# Editing an antibody Fv against bacterial acylphosphatase

Target, bacterial acylphosphatase: MARARFVVQGRVQGVGFRWFVLREARRLGLVGVARNLADGTVEVLAEGRDEAVAELARALSRGPSMAQVERVDKSDLPREVNLPNSFETD

Starting Fv: VH: DVQLVESGGGLVQPGGSRKLSCSASGFTFSDNEMHWVRQAPEKGLEWVAYIQAGGGDAYYADTVKGRFTISRDDPKNTLFLQMTSLRSEDTAMYYCVRLPVETPNGATDFWGQGTTLTVSS VL: DIVMTQATSSVPVTPGESVSISCRSSKSNEYLSLYQPLYWFLQRPGQSPQLLIYRAKNRASGVPDRFSGSGSGTAFTLTISRLEAEDVGVYYCMQNINRQVTFGAGTKLELK

Predicted complex (target, then binder):
């Protein structure tokens, strides 16, 4: 099991990014949340199989067709963070 | 026209075994995590188990760990609960459930009508 | 392990009044300050449960606006304004986090 936090920078809000992430994460069997941050980035919290989290990271780097992804920062998600039992947007 | 139809309940002696089934229709079963929730007579709701979409991992309430196994047959749109070492405390109505999943258009849940298991001598 | 506490098991009610039902969680979700995986269900007599409120304060589709949810962290409230006779039944709160699902014990609303 891997637990990761991603912060996606670029033209990523208002372009269907969170819905794109939700569809990909659910297809991969991941749980977590995607949300817009006030600084214009998208935050993605995810938990699941190591290979599924790695595939999500690759999908975040591509993004949906209307997005321009400039950078994806990955960090560990602390154990005390409570995640939903599904993948949701906030 | 979502339907969840449970079957397989009935009377079982303590220590016995039983397999519950749930037939699903009206939604893409294979994309959805599925749950069993039970309700003892005149008592509240108790979550039993869930299984992730695509035959993923299964998770159990402590009260049933090691005795119950949740499984799914996605080509047949069917959810199962294999129960062993049954106790009188397992007497309940068993619901097949898709608990609320959030979409851009809100959240929905689906519940079957339940199947009754009675564990008694 | 999460415990969901509904301290009141039964509330006698009269149509037209406002009623509040409380639910407390043994664990907080405040790391995700905008996300509260707290749900309210109604089970009417002889029926399966149905969703009323998701994410603590959002009404499910088709739920009348007399139902509202509030709260965060460990303390949550369901409020029914202008209660109708059809609102009787058992109300459950639930959290769906950390590979566990936990229901409260329920609060029954019944006509006086």
């Amino acid at each position: 099991m891997a637990r990761a936090r991603f912060v996606v920078q670029g033209r990523v809000q208002g372009v269907g990014f969170r819905w794109f992430v939700l569809r990909e994460a659910r297809r991969l069997g991941l749980v977590g949340v995607a949300r817009n941050l006030a600084d214009g980035t998208v935050e993605v919290l995810a938990e699941g199989r190591d290979e599924a989290v790695a595939e999500l990271a690759r999908a975040l780097s591509r993004g949906p067709s209307m997005a321009q992804v400039e950078r994806v920062d990955k960090s560990d998600l602390p154990r005390e963070v409570n995640l939903p039992n599904s993948f949701e947007t906030d | 026209d979502v339907q969840l139809v449970e079957s397989g309940g009935g009377l079982v002696q303590p220590g016995g075994s039983r397999k519950l089934s749930c037939s699903a229709s009206g939604f893409t079963f294979s994309d959805n995590e599925m749950h069993w929730v039970r309700q003892a007579p005149e008592k509240g709701l108790e979550w039993v188990a869930y299984i992730q979409a695509g035959g993923g991992d299964a998770y159990y309430a402590d009260t049933v760990k090691g005795r119950f196994t949740i499984s799914r047959d996605d080509p047949k749109n069917t959810l199962f609960l294999q129960m062993t070492s049954l106790r009188s405390e397992d007497t309940a109505m068993y619901y097949c459930v898709r608990l609320p999943v959030e979409t851009p258009n809100g959240a929905t849940d689906f519940w079957g009508q339940g199947t009754t298991l009675t564990v008694s001598s | 392990d999460i415990v969901m506490t509904q301290a009141t098991s039964s509330v006698p009610v009269t149509p037209g009044e406002s009623v509040s039902i409380s639910c407390r969680s043994s664990k907080s979700n405040e790391y995700l300050s905008l996300y509260q995986p707290l749900y309210w269900f109604l089970q009417r007599p002889g029926q399966s449960p149905q969703l009323l409120i998701y994410r603590a304060k959002n009404r499910a589709s088709g739920v009348p606006d007399r139902f509202s949810g509030s709260g965060s962290g460990t303390a949550f409230t369901l409020t029914i304004s202008r209660l109708e006779a059809e609102d009787v039944g058992v109300y459950y709160c639930m959290q769906n986090i950390n590979r566990q699902v936990t229901f409260g014990a329920g609060t029954k609303l019944e006509l006086k």

The site centers on a target loop containing N82 and N85. The light chain's CDR-L3 surrounds N85 with hydrogen bonds, while the heavy chain's CDR-H3 reaches the helical target residues W19 and R26. Salt bridges engage target E47, R49 and D90.

Binder residues are marked HC (heavy chain) or LC (light chain), and unmarked residues belong to the target. Numbering is sequential along each chain. All structures and outcomes here come from computation rather than measurement. Each mutant is built on and compared with the template, the best design so far.

## HC N32H, HC Q52Y and LC P37S

With HC N32H, HC Q52Y and LC P37S, predicted association with the target improves. In CDR-H2, HC Q52 only grazes G29, whereas the tyrosine lies against G29, L30 and V31 and hydrogen-bonds to the L30 backbone. The other two positions make no lasting contact before or after. The broad ring plausibly helps, but its contribution is not isolated. All three edits enter the template.

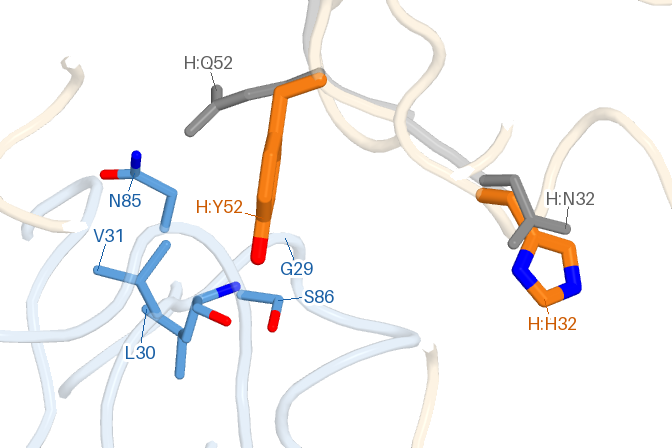
HC Q52Y and HC N32H with target G29, L30 and V31, showing old side chains in gray, new ones in orange and target residues in blue. In every panel, a dashed line is a polar contact in that particular model; a bond that most other predictions lack is treated as absent in the text.

## HC Y59L, LC Y31N and LC L32W

Swap in HC Y59L, LC Y31N and LC L32W, and the Fv ends up a much weaker predicted binder. In the template, LC Y31 rests against V81, LC L32 meets V33 and L45, and HC Y59 skims M1. The mutant cannot be placed reliably, so a lost ring or crowding in CDR-L1 is only a possible cause. The template stays.

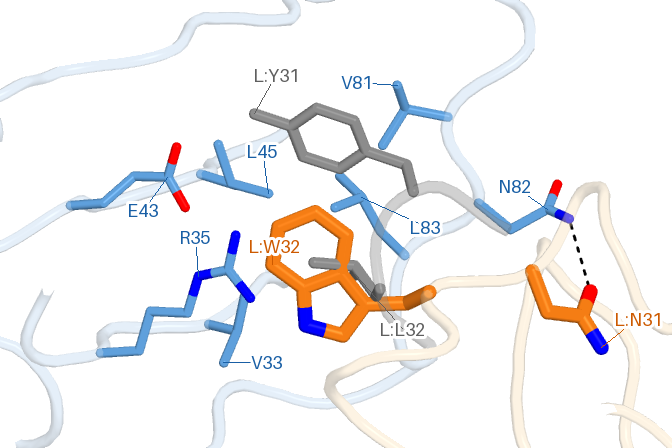
LC L32W and LC Y31N with target V33, L45, V81 and N82.

## LC Y35S, LC N96L and LC R99K

The computed affinity of the LC Y35S, LC N96L and LC R99K mutant decreases sharply. In the template's CDR-L3, LC N96 hydrogen-bonds to N85 and LC R99 forms a salt bridge with E47. LC Y35 lightly brushes E88 and D90. No dependable complex emerges to show which loss matters, and the edits are dropped.

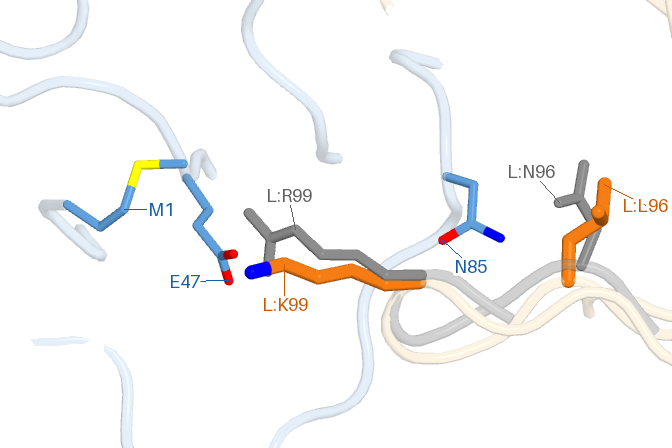
LC R99K and LC N96L laid onto the template's pose, with target M1, E47 and N85.

## HC E33T and HC Y52A

With HC E33T and HC Y52A, modelled association seems to hold. HC position 33 remains marginal beside N85, and alanine gives up the tyrosine's contacts with G29, L30 and V31. New contacts between LC L32 and R35 may compensate, or the ring may matter less than it appears to. The template is unchanged.

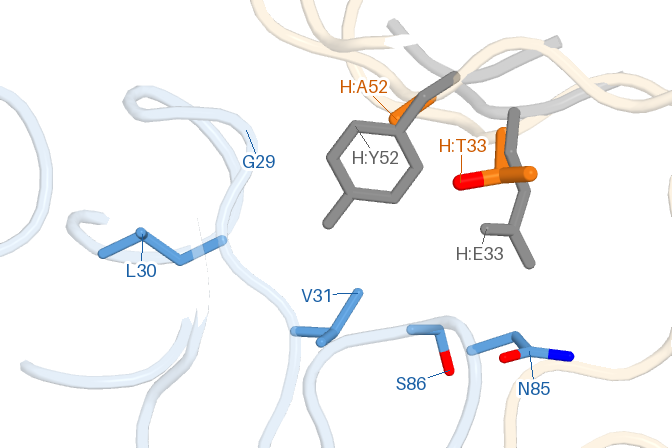
HC Y52A and HC E33T with target G29, L30, V31, N85 and S86.

## LC N96L

Swap in LC N96L alone and predicted binding ends up far weaker. The asparagine holds N85 through both backbone and side-chain hydrogen bonds. Leucine is similar in size but lacks the amide, and the mutant has no reliable placement. This edit, which is discarded, could by itself account for the earlier triple mutant's drop.

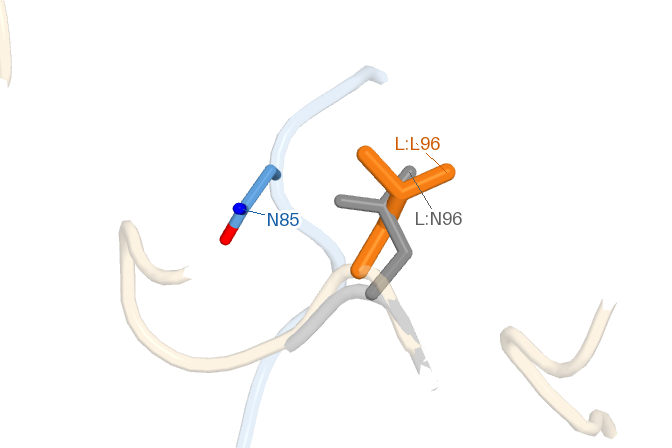
LC N96L with target N85.

## HC Y50K and LC N96V

The predicted affinity of the HC Y50K and LC N96V mutant falls steeply. Both original residues touch N85. Valine removes the amide and lysine replaces a ring with a flexible charge, so either could disturb the surroundings of N85, though the mutant's binding geometry is uncertain. Neither is kept.

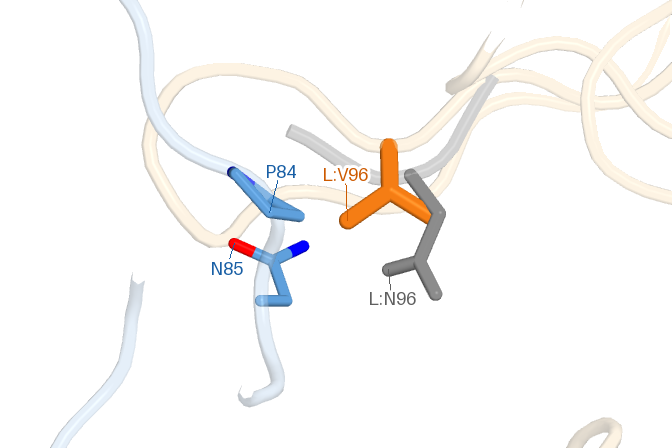
LC N96V laid onto the template's pose, with target P84 and N85.

## LC L32T and LC I97L

With LC L32T and LC I97L, computed association improves. LC T32 keeps V33, lets go of L45 and gains a backbone hydrogen bond to R35. LC L97 retains N82 but not L83, and LC Y31 now reaches E88. A smaller residue may let CDR-L1 settle better, although the two edits are not separated. Both join the template.

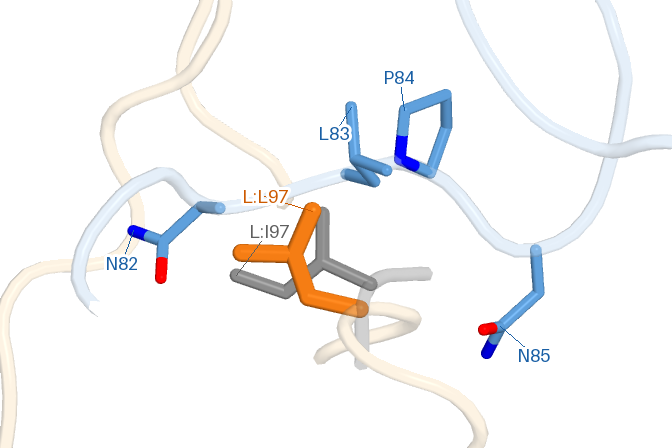
LC I97L with target N82, L83, P84 and N85.

## HC D57G

Swap in HC D57G and the Fv ends up a stronger predicted binder. The CDR-H2 salt bridge to R49 disappears, and glycine makes no lasting contact. Elsewhere, HC G54 gains a backbone-to-backbone hydrogen bond with G29, HC E33 bonds to S86, and HC T103 meets W19. Glycine's flexibility may allow a fit worth more than the charge pair. The edit is carried forward.

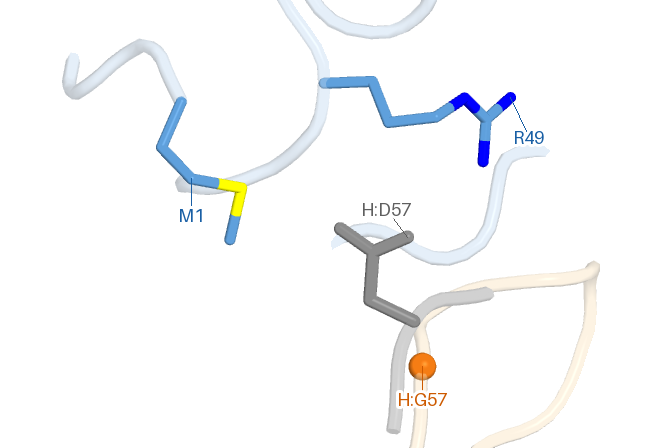
HC D57G with target M1 and R49.

## LC Y31T

The LC Y31T mutant's modelled affinity decreases greatly. In this template, the tyrosine spans V33, N82, P84 and E88 and hydrogen-bonds to E88. Threonine only grazes N82, and neighboring LC T32 loses V33. The short side chain probably cannot bridge this surface, and a new bond from LC Y35 to E88 does not make up the difference. Tyrosine stays.

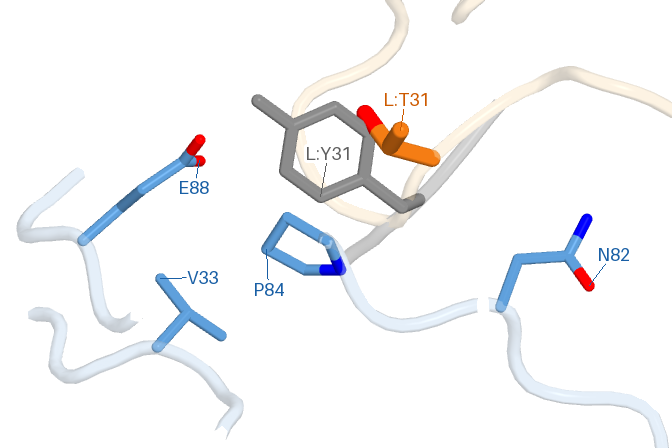
LC Y31T with target V33, N82, P84 and E88.

## LC Y35H

With LC Y35H, predicted association holds about level. Histidine preserves the tyrosine's contact with D90 and adds a hydrogen bond, as suits a polar ring beside a carboxylate. CDR-H3 meanwhile loses contacts with W19, S86 and E88, perhaps cancelling the gain. The edit is not adopted.

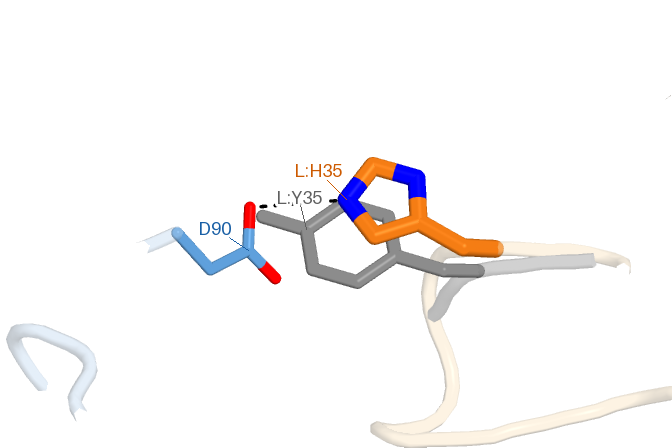
LC Y35H with target D90.

## HC G54D

Swap in HC G54D and the Fv is expected to bind far more weakly. The glycine's backbone bond with G29 gives way to glancing contact with R27 and G29. Hydrogen bonds from HC E33, HC Y50 and HC Y52 to S86, N85 and L30, respectively, also vanish. An added side chain likely prevents the close approach of CDR-H2. Glycine is retained.

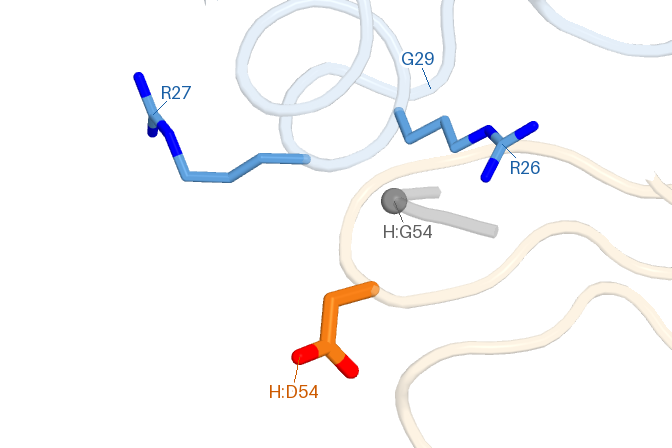
HC G54D with target R26, R27 and G29.

## HC A107L

The HC A107L mutant's computed affinity is roughly maintained. Neither residue at this CDR-H3 position engages the target steadily, which may explain why the extra bulk is tolerated, although HC T103 loses W19. The template keeps alanine.

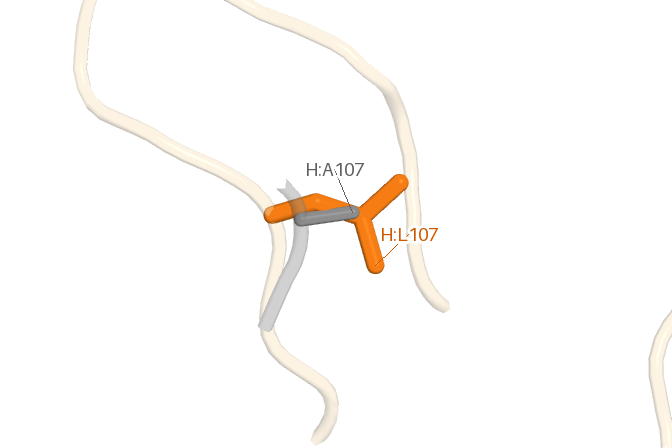
HC A107L, with no target residue close enough to draw.

## HC G54D and LC Q100T

With HC G54D and LC Q100T, modelled association deteriorates severely. In the template, these positions make backbone hydrogen bonds to G29 and N85, respectively, but the mutant gives no trustworthy arrangement to compare. HC G54D already causes a large drop alone, so the effect of LC Q100T is unknown. Both are set aside.

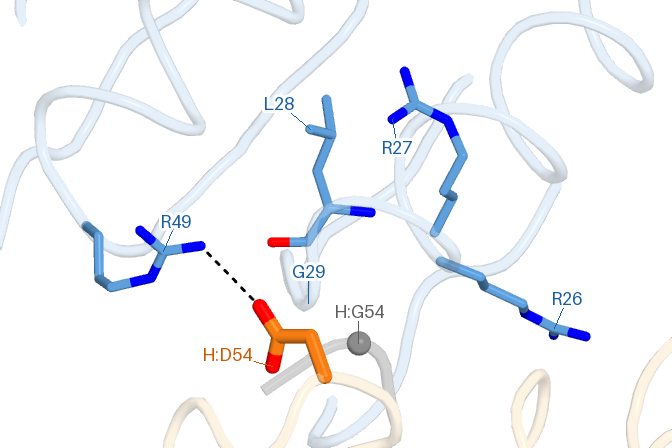
HC G54D with target R26, R27, L28, G29 and R49.

## HC G54D and LC K57S

Swap in HC G54D and LC K57S, and predicted binding again ends up much weaker. Aspartate loses the G29 bond and merely skims R27, while HC Y50 and HC Y52 lose bonds to the N85 and F87 backbones. LC position 57 has no persistent contact in either form, leaving aspartate the likely cause. The template stands.

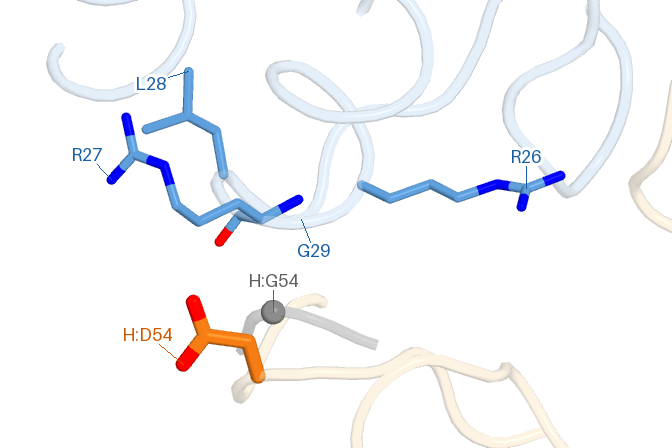
HC G54D with target R26, R27, L28 and G29.

## HC E102T

The HC E102T mutant's predicted affinity increases. The CDR-H3 glutamate sits close to the like charge of E88. Neutral threonine instead makes backbone hydrogen bonds with E88 and T89, while HC T103 gains L22 and HC N105 gains W19. Relief of repulsion probably lets the loop settle, despite some lost light-chain contacts with V33 and N82. The edit is kept.

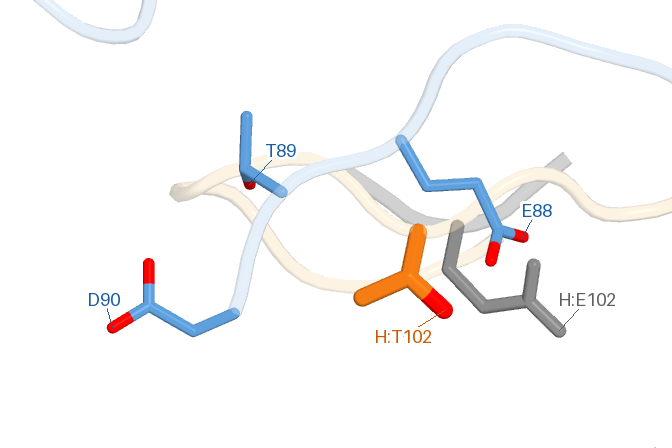
HC E102T with target E88, T89 and D90.

## The resulting design

The best design carries HC N32H, HC Q52Y, HC D57G, HC E102T, LC L32T, LC P37S and LC I97L. Its interface is modelled confidently, and its predicted binding is far better than that of the starting Fv.

Final Fv: VH: DVQLVESGGGLVQPGGSRKLSCSASGFTFSDHEMHWVRQAPEKGLEWVAYIYAGGGGAYYADTVKGRFTISRDDPKNTLFLQMTSLRSEDTAMYYCVRLPVTTPNGATDFWGQGTTLTVSS VL: DIVMTQATSSVPVTPGESVSISCRSSKSNEYTSLYQSLYWFLQRPGQSPQLLIYRAKNRASGVPDRFSGSGSGTAFTLTISRLEAEDVGVYYCMQNLNRQVTFGAGTKLELK

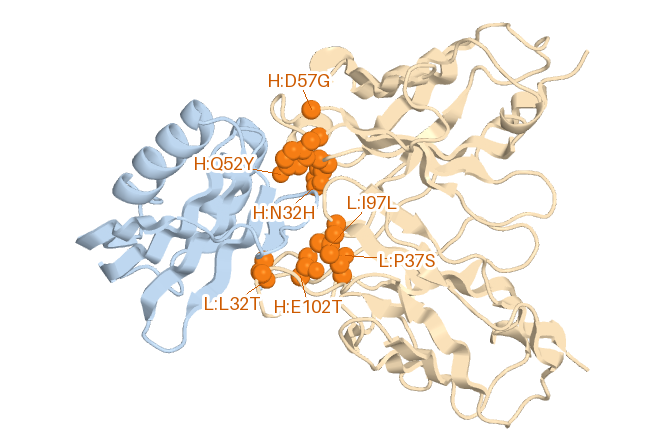
The final complex, with the target pale blue, the binder pale orange and side chains that differ from the start as orange spheres.

## What this target wants from a binder

The predictions favor a hydrogen-bonding cradle for N85, with asparagine at LC 96 supported by the CDR-L3 backbone and HC Y50. They also favor tyrosine at LC 31, large enough to cover N82 and P84 and bond to E88.

On the heavy chain, the models prefer glycine at HC 54 for backbone pairing with G29, glycine over aspartate at HC 57, and neutral threonine at HC 102 beside E88. HC Y52 covers G29 to V31 but is not shown to be essential. LC 35 tolerates histidine, and HC 107 tolerates leucine.

The predictions argue against an aliphatic residue at LC 96, a short side chain at LC 31, aspartate at HC 54, and a negative charge facing E88.